Changing a minibinder against a C_GCAxxG_C_C family protein

The target is a bacterial C_GCAxxG_C_C family protein.

Target sequence: MSDQARRARELFREGFSCSQAVFTPYAVEAGLPPETALKLSQVLGGGMSHLGLTCGAVTGALLVLSLNFGRTRAEDKAAKELTYALAGKFVQRFTEKFGSINCSDLIGCSLKTPQGLALATEHDLFQKFCTGYVEEACRLLDEIIKEGRGKQ

Starting binder: SRFTGRRFNSPAGQREFLRLLRERLGDQADELIEVMENFGSSRNFFFLIRQYLMLQGDVDDLVEFLRERLGPEIDFDDDVYDALRDIIREILNQ

Backbone model:
Amino acid sequence: MSDQARRARELFREGFSCSQAVFTPYAVEAGLPPETALKLSQVLGGGMSHLGLTCGAVTGALLVLSLNFGRTRAEDKAAKELTYALAGKFVQRFTEKFGSINCSDLIGCSLKTPQGLALATEHDLFQKFCTGYVEEACRLLDEIIKEGRGKQ
Amino acid sequence: SRFTGRRFNSPAGQREFLRLLRERLGDQADELIEVMENFGSSRNFFFLIRQYLMLQGDVDDLVEFLRERLGPEIDFDDDVYDALRDIIREILNQ
Repeated sequence: MSDQARRARELFREGFSCSQAVFTPYAVEAGLPPETALKLSQVLGGGMSHLGLTCGAVTGALLVLSLNFGRTRAEDKAAKELTYALAGKFVQRFTEKFGSINCSDLIGCSLKTPQGLALATEHDLFQKFCTGYVEEACRLLDEIIKEGRGKQ
Repeated sequence: SRFTGRRFNSPAGQREFLRLLRERLGDQADELIEVMENFGSSRNFFFLIRQYLMLQGDVDDLVEFLRERLGPEIDFDDDVYDALRDIIREILNQ
């Protein structure tokens, strides 16, 4: 397990969301202050503010790919296309392994109902399932970042 | 492993699971199906099984996890949990 995956697991075990856990180690390595990285990624937890939409491990990973490869000039078509291609690979590989990128699918429980949210928190479903999603997101990121740097 | 849980989020695997459940548990299958809706939907429940097996890898541990989740709401007999274990293993072998 990589240093970034280990750090992400530690952050997640401390109680940070899966989006904060995945994004923050890579953001800090890129020079962002830890507090800034945690704040930027926090709302993406619980599948975008606990709506059960896209998993925070996925959205956190997409932020990492943007940070490493994203364009900063609107005319930079090469950076735009590379970043989208790498994001597409991440989503494809994550979906192939886990069957979905939606938080409610990934934890087996709806977060949109009081009953589903209570079940998720009462039985620790986030920690039981999302630790694995956080770790795999980091593993995929390491592979895909390496592939993307080979294309630059 | 990649094939461990895949049938639980396919329509064919879900139909087979429900068929076996009804065949072996009769009226208790309907009670269990109703409790599955507490996860939000049957889709959520089947994903829970799939993800659990993918990440934790143990059918016996999954059944004990389900016993903990289901036991407080409805006091199912050990026969229900034994049937769940057998059905899950049977689906995984298909």

All structures and binding outcomes here are computed predictions, not measurements.

Problem: Binder Arg69, in helix 4, hydrogen-bonds to and lies against target His123. Would R69I be preferred over the baseline, the best design so far?

Solution: Yes, it is predicted to bind far better and becomes the baseline. Ile69 still touches target His123, without the hydrogen bond, suggesting that this spot favors a compact nonpolar side chain.

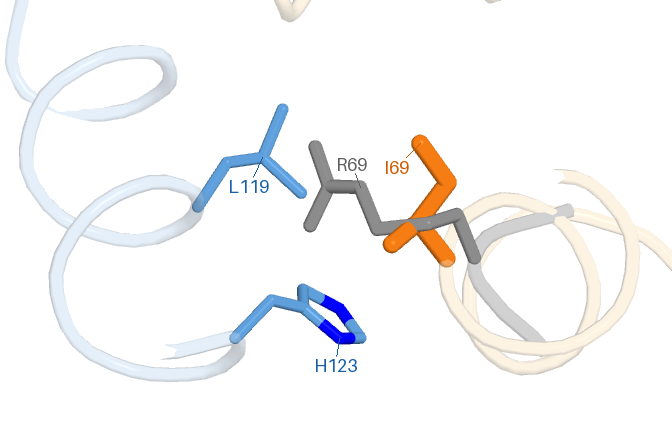
R69I near target Leu119 and His123, with the old side chain gray, the new one orange and target residues blue. Here and below, any dashes link polar atoms that lie close in one sampled model; the text follows the consensus of the predictions, so the two can differ.

Problem: Binder Leu48, in helix 3, rests on target Gly108 and Phe129. What happens to affinity with L48F?

Solution: Predicted affinity rises, and the change is kept. Phe48 retains both contacts and reaches target Leu125, probably filling this hydrophobic patch more fully.

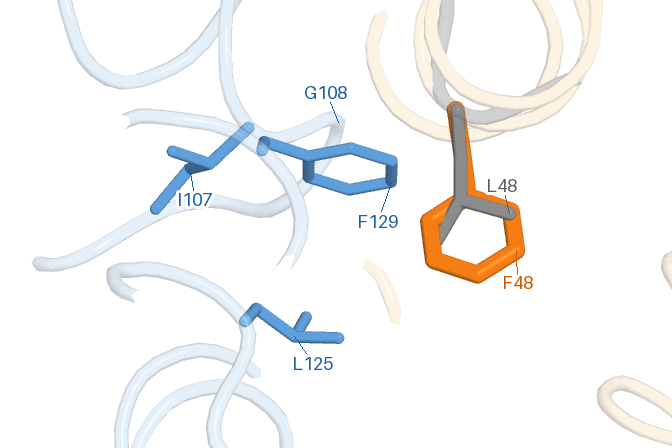
L48F with target Ile107, Gly108, Leu125 and Phe129.

Problem: Binder Ile69 now touches target Leu119 and His123. If I69K were made, would binding suffer?

Solution: Yes, predicted binding suffers, so Ile69 stays. Lys69 touches only target His123. Like arginine, it is long and charged, likely a poor match for the neighboring leucine.

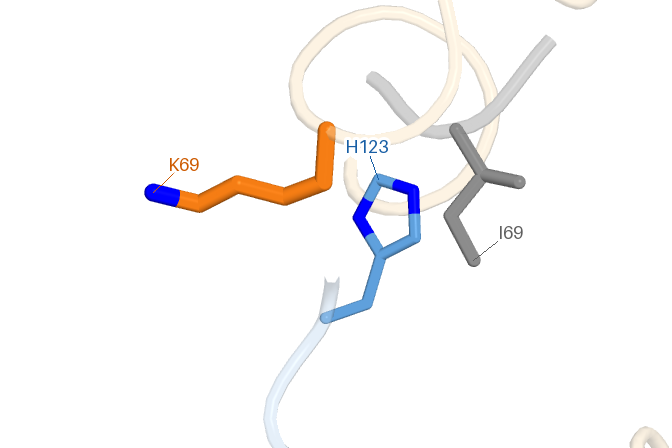
I69K by target His123, with the old binder laid onto the new pose.

Problem: Binder Phe39, in helix 2, touches target Leu119 and shares a backbone hydrogen bond with Ser110. In helix 3, binder Arg50 hydrogen-bonds to the backbone of target Lys97 and Phe98, while binder Gln51 bonds to target Phe98 and Tyr133. Does F39V+R50A+Q51I reduce affinity?

Solution: Yes, predicted affinity drops sharply, and the mutant has no reliable placement. Alanine and isoleucine side chains cannot hydrogen-bond, which may matter, but no single change can be blamed.

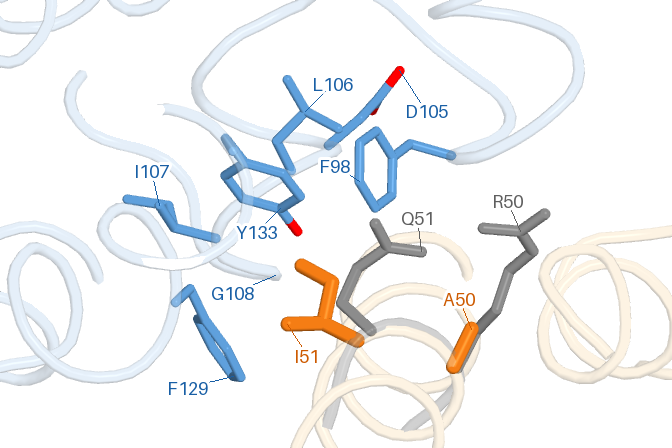
Q51I+R50A laid onto the baseline's pose, near target Phe98, Leu106, Phe129 and Tyr133.

Problem: Binder Arg2, in a loop, has no lasting contact with the target. Would R2N be preferred over the baseline?

Solution: No, the two are predicted to bind about equally, and the baseline stands. Asn2 also stays clear of the target, which probably explains the tie.

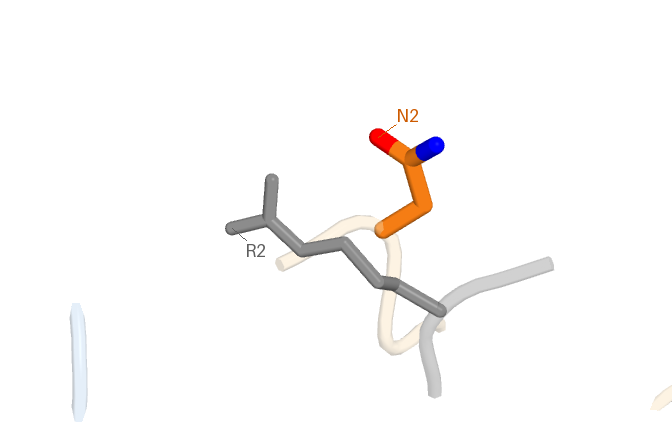
R2N, with no target residue close enough to draw.

Problem: Binder Arg43, in helix 3, forms a salt bridge with target Asp105. What happens to affinity with R43Y?

Solution: Predicted affinity falls, so Arg43 stays. Tyr43 touches and hydrogen-bonds to target Asp105, but a neutral ring apparently cannot replace the charge pairing.

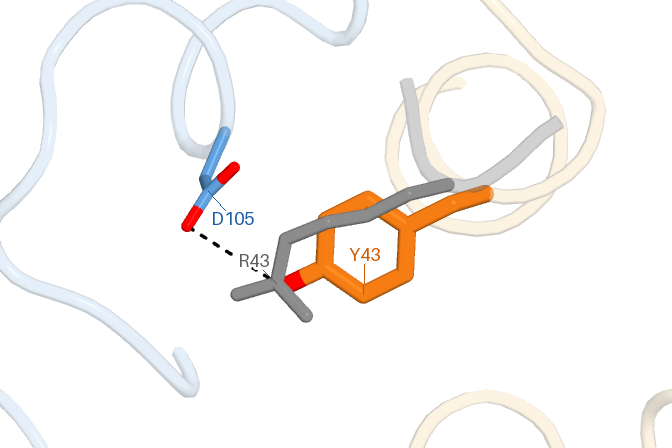
R43Y beside target Asp105.

Problem: Binder Asn38, in helix 2, shares a backbone hydrogen bond with target Gly116. Binder Gln51 sits against target Leu106 and Phe129, and binder Met54, in helix 3, against target Lys97 and Phe98. If N38I+Q51E+M54D were made, would binding suffer?

Solution: Yes, predicted binding suffers badly, with no trustworthy pose, and the mutant is dropped. Placing acids against a largely nonpolar surface may be costly, though the changes are not tested separately.

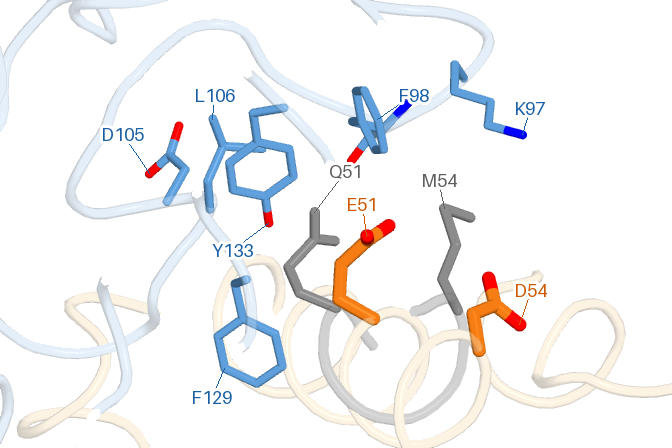
Q51E+M54D near target Lys97, Phe98, Leu106, Phe129 and Tyr133.

Problem: Binder Gln56, in helix 3, only grazes target Lys128. Does Q56K reduce affinity?

Solution: Yes, the predicted loss is large, so Gln56 stays. Lys56 grazes the same residue, and binder Asn38 loses its backbone bond to target Gly116. The lysines may repel, but these contacts hardly explain so large a loss.

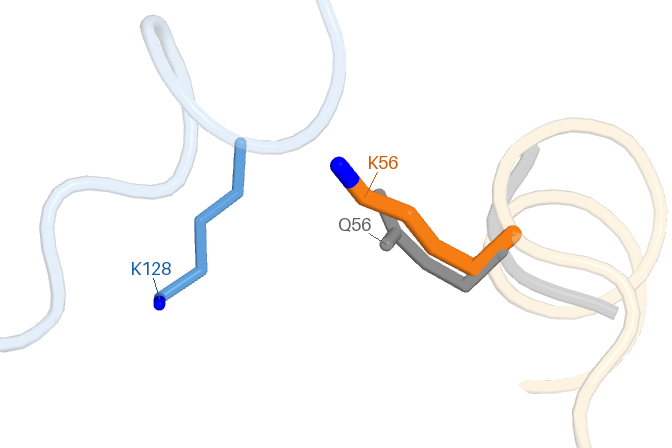
Q56K beside target Lys128.

Problem: Binder Phe48 covers target Gly108, Leu125 and Phe129. Would F48Q be preferred over the baseline?

Solution: No, the baseline is predicted to bind far better and is retained. The mutant cannot be placed with confidence. Phenylalanine outranks both leucine and polar glutamine, suggesting that this patch needs hydrophobic bulk.

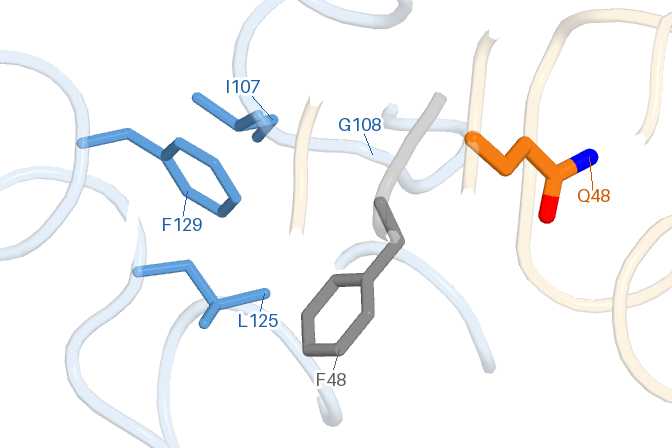
F48Q with target Ile107, Gly108, Leu125 and Phe129.

Problem: Binder Asn38 bonds to target Gly116, binder Asn44 in helix 3 touches target Cys109, and binder Met54 rests on target Lys97 and Phe98. What happens to affinity with N38L+N44H+M54S?

Solution: Predicted affinity rises, and all three changes enter the baseline. His44 spans target Ser104, Cys109 and Ser110. Binder Leu38 only brushes target Gln115, Gly116 and Leu119, and binder Ser54 makes no steady contact. The histidine's wider reach may help, but its effect is not isolated.

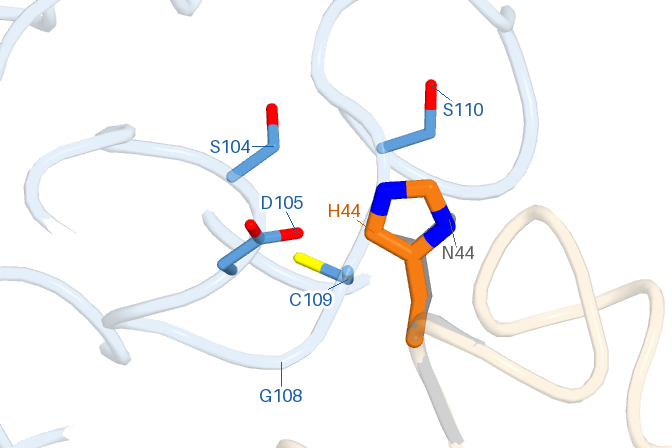
N44H near target Ser104, Cys109 and Ser110.

Problem: Binder Arg43 pairs with target Asp105, and binder His44 spans target Ser104, Cys109 and Ser110. Binder Gln56 now touches target Lys128 and Phe129, hydrogen-bonding to the lysine's backbone. If R43H+H44T+Q56I were made, would binding suffer?

Solution: Yes, predicted binding suffers, and the baseline stands. His43 trades the salt bridge for a hydrogen bond, Thr44 touches only target Cys109, and Ile56 keeps its packing but loses the hydrogen bond. Any of these could contribute.

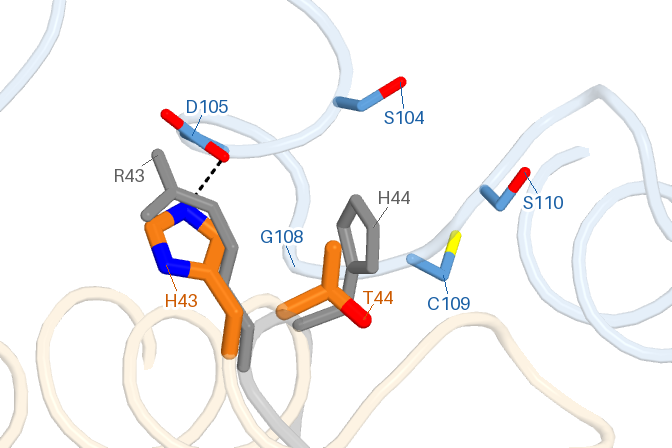
H44T+R43H near target Ser104, Asp105, Cys109 and Ser110.

Problem: Binder Arg50 contacts target Lys97 and Phe98, and binder Gln56 contacts target Lys128 and Phe129. Binder Leu55, in helix 3, nestles among target Phe98, Phe129, Gly132 and Tyr133. Does R50W+L55A+Q56E reduce affinity?

Solution: Yes, predicted affinity drops steeply, and the mutant is discarded. Trp50 has no stable contact, Ala55 just skims target Phe129, and Glu56 just skims target Lys128. Lost aromatic packing and backbone bonds plausibly share the blame.

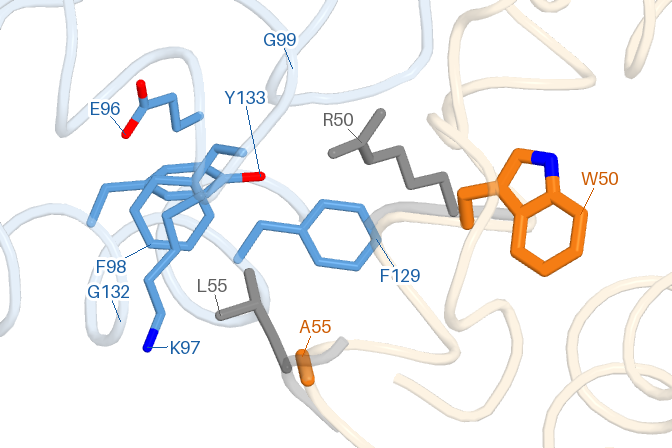
L55A+R50W near target Lys97, Phe98, Phe129, Gly132 and Tyr133.

Problem: Binder Gln51 bonds to the backbone of target Phe98 and touches Leu106. Binder Tyr52, in helix 3, lies on target Lys128 and Phe129, and binder Ile69 on target Leu119 and His123. Would Q51M+Y52G+I69E be preferred over the baseline?

Solution: No, the baseline is predicted to bind far better and stays. Met51 touches target Phe129 and Tyr133 but loses the hydrogen bond, and Gly52 scarcely reaches target Phe129. Glu69 gains a salt bridge to target Lys128 and a backbone hydrogen bond with His123, which apparently cannot offset the combined losses.

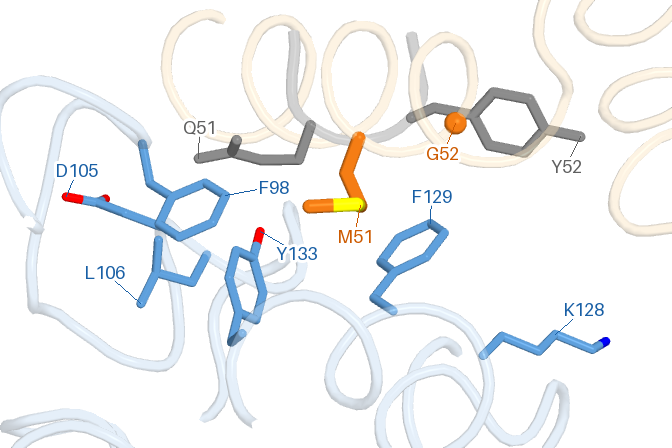
Q51M+Y52G near target Phe98, Leu106, Lys128, Phe129 and Tyr133.

Problem: Binder Arg50 hydrogen-bonds to the backbone of target Lys97 and leans on Phe98. What happens to affinity with R50K?

Solution: Predicted affinity falls, so Arg50 stays. Lys50 keeps those contacts and adds a bond to the backbone of target Phe98, so the contacts do not explain the decline.

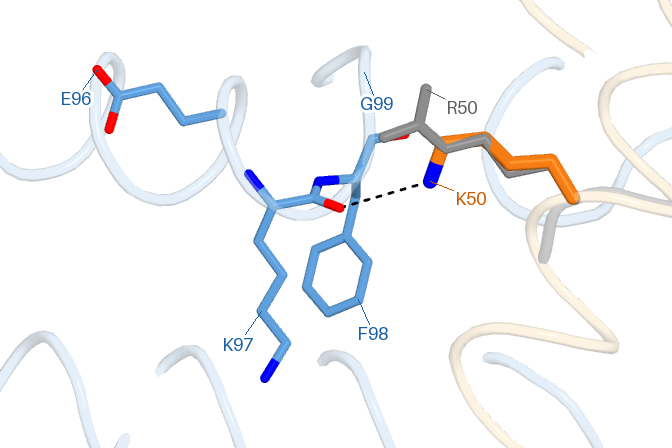
R50K near target Lys97 and Phe98.

Problem: Binder Leu38 lightly touches target Gln115, Gly116 and Leu119. If L38H were made, would binding suffer?

Solution: Yes, predicted binding suffers, so Leu38 stays. His38 brushes the same residues, leaving the cause unclear.

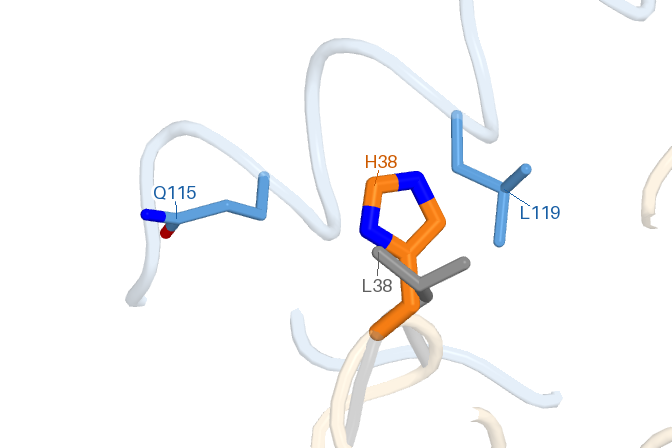
L38H near target Gln115 and Leu119.

The best design overall carries N38L+N44H+L48F+M54S+R69I. It has a confidently modelled interface and is predicted to bind far better than the start.

Final binder: SRFTGRRFNSPAGQREFLRLLRERLGDQADELIEVMELFGSSRHFFFFIRQYLSLQGDVDDLVEFLREILGPEIDFDDDVYDALRDIIREILNQ

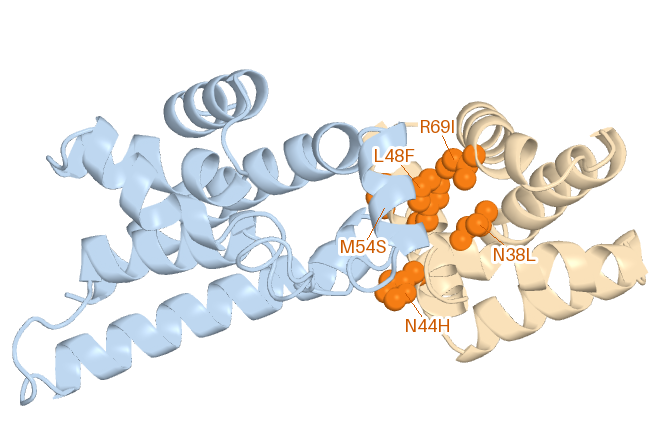
The final complex, with the target pale blue, the binder pale orange and side chains that differ from the start as orange spheres.

For this target, the predictions favor a hydrophobic center on binder helix 3: aromatic Phe48 over target Gly108, Leu125 and Phe129, flanked by binder Tyr52 and Leu55. In helix 4, they favor nonpolar Ile69 against target Leu119 and His123. Around this center, they favor positive Arg43 opposite target Asp105, with binder Arg50, Gln51 and Gln56 hydrogen-bonding to the target's backbone. Binder Phe39 and His44 cover the target loop around Cys109, and binder Phe47 rests on target Gly99, Ser100 and Asp105. Support for binder positions 39, 44, 51, 52 and 55 comes only from contacts and combined changes, and position 47 is untested.

The predictions argue against glutamine at binder position 48, long charged side chains at 69, losing the charge at 43, lysine at 50 or 56, and histidine at 38.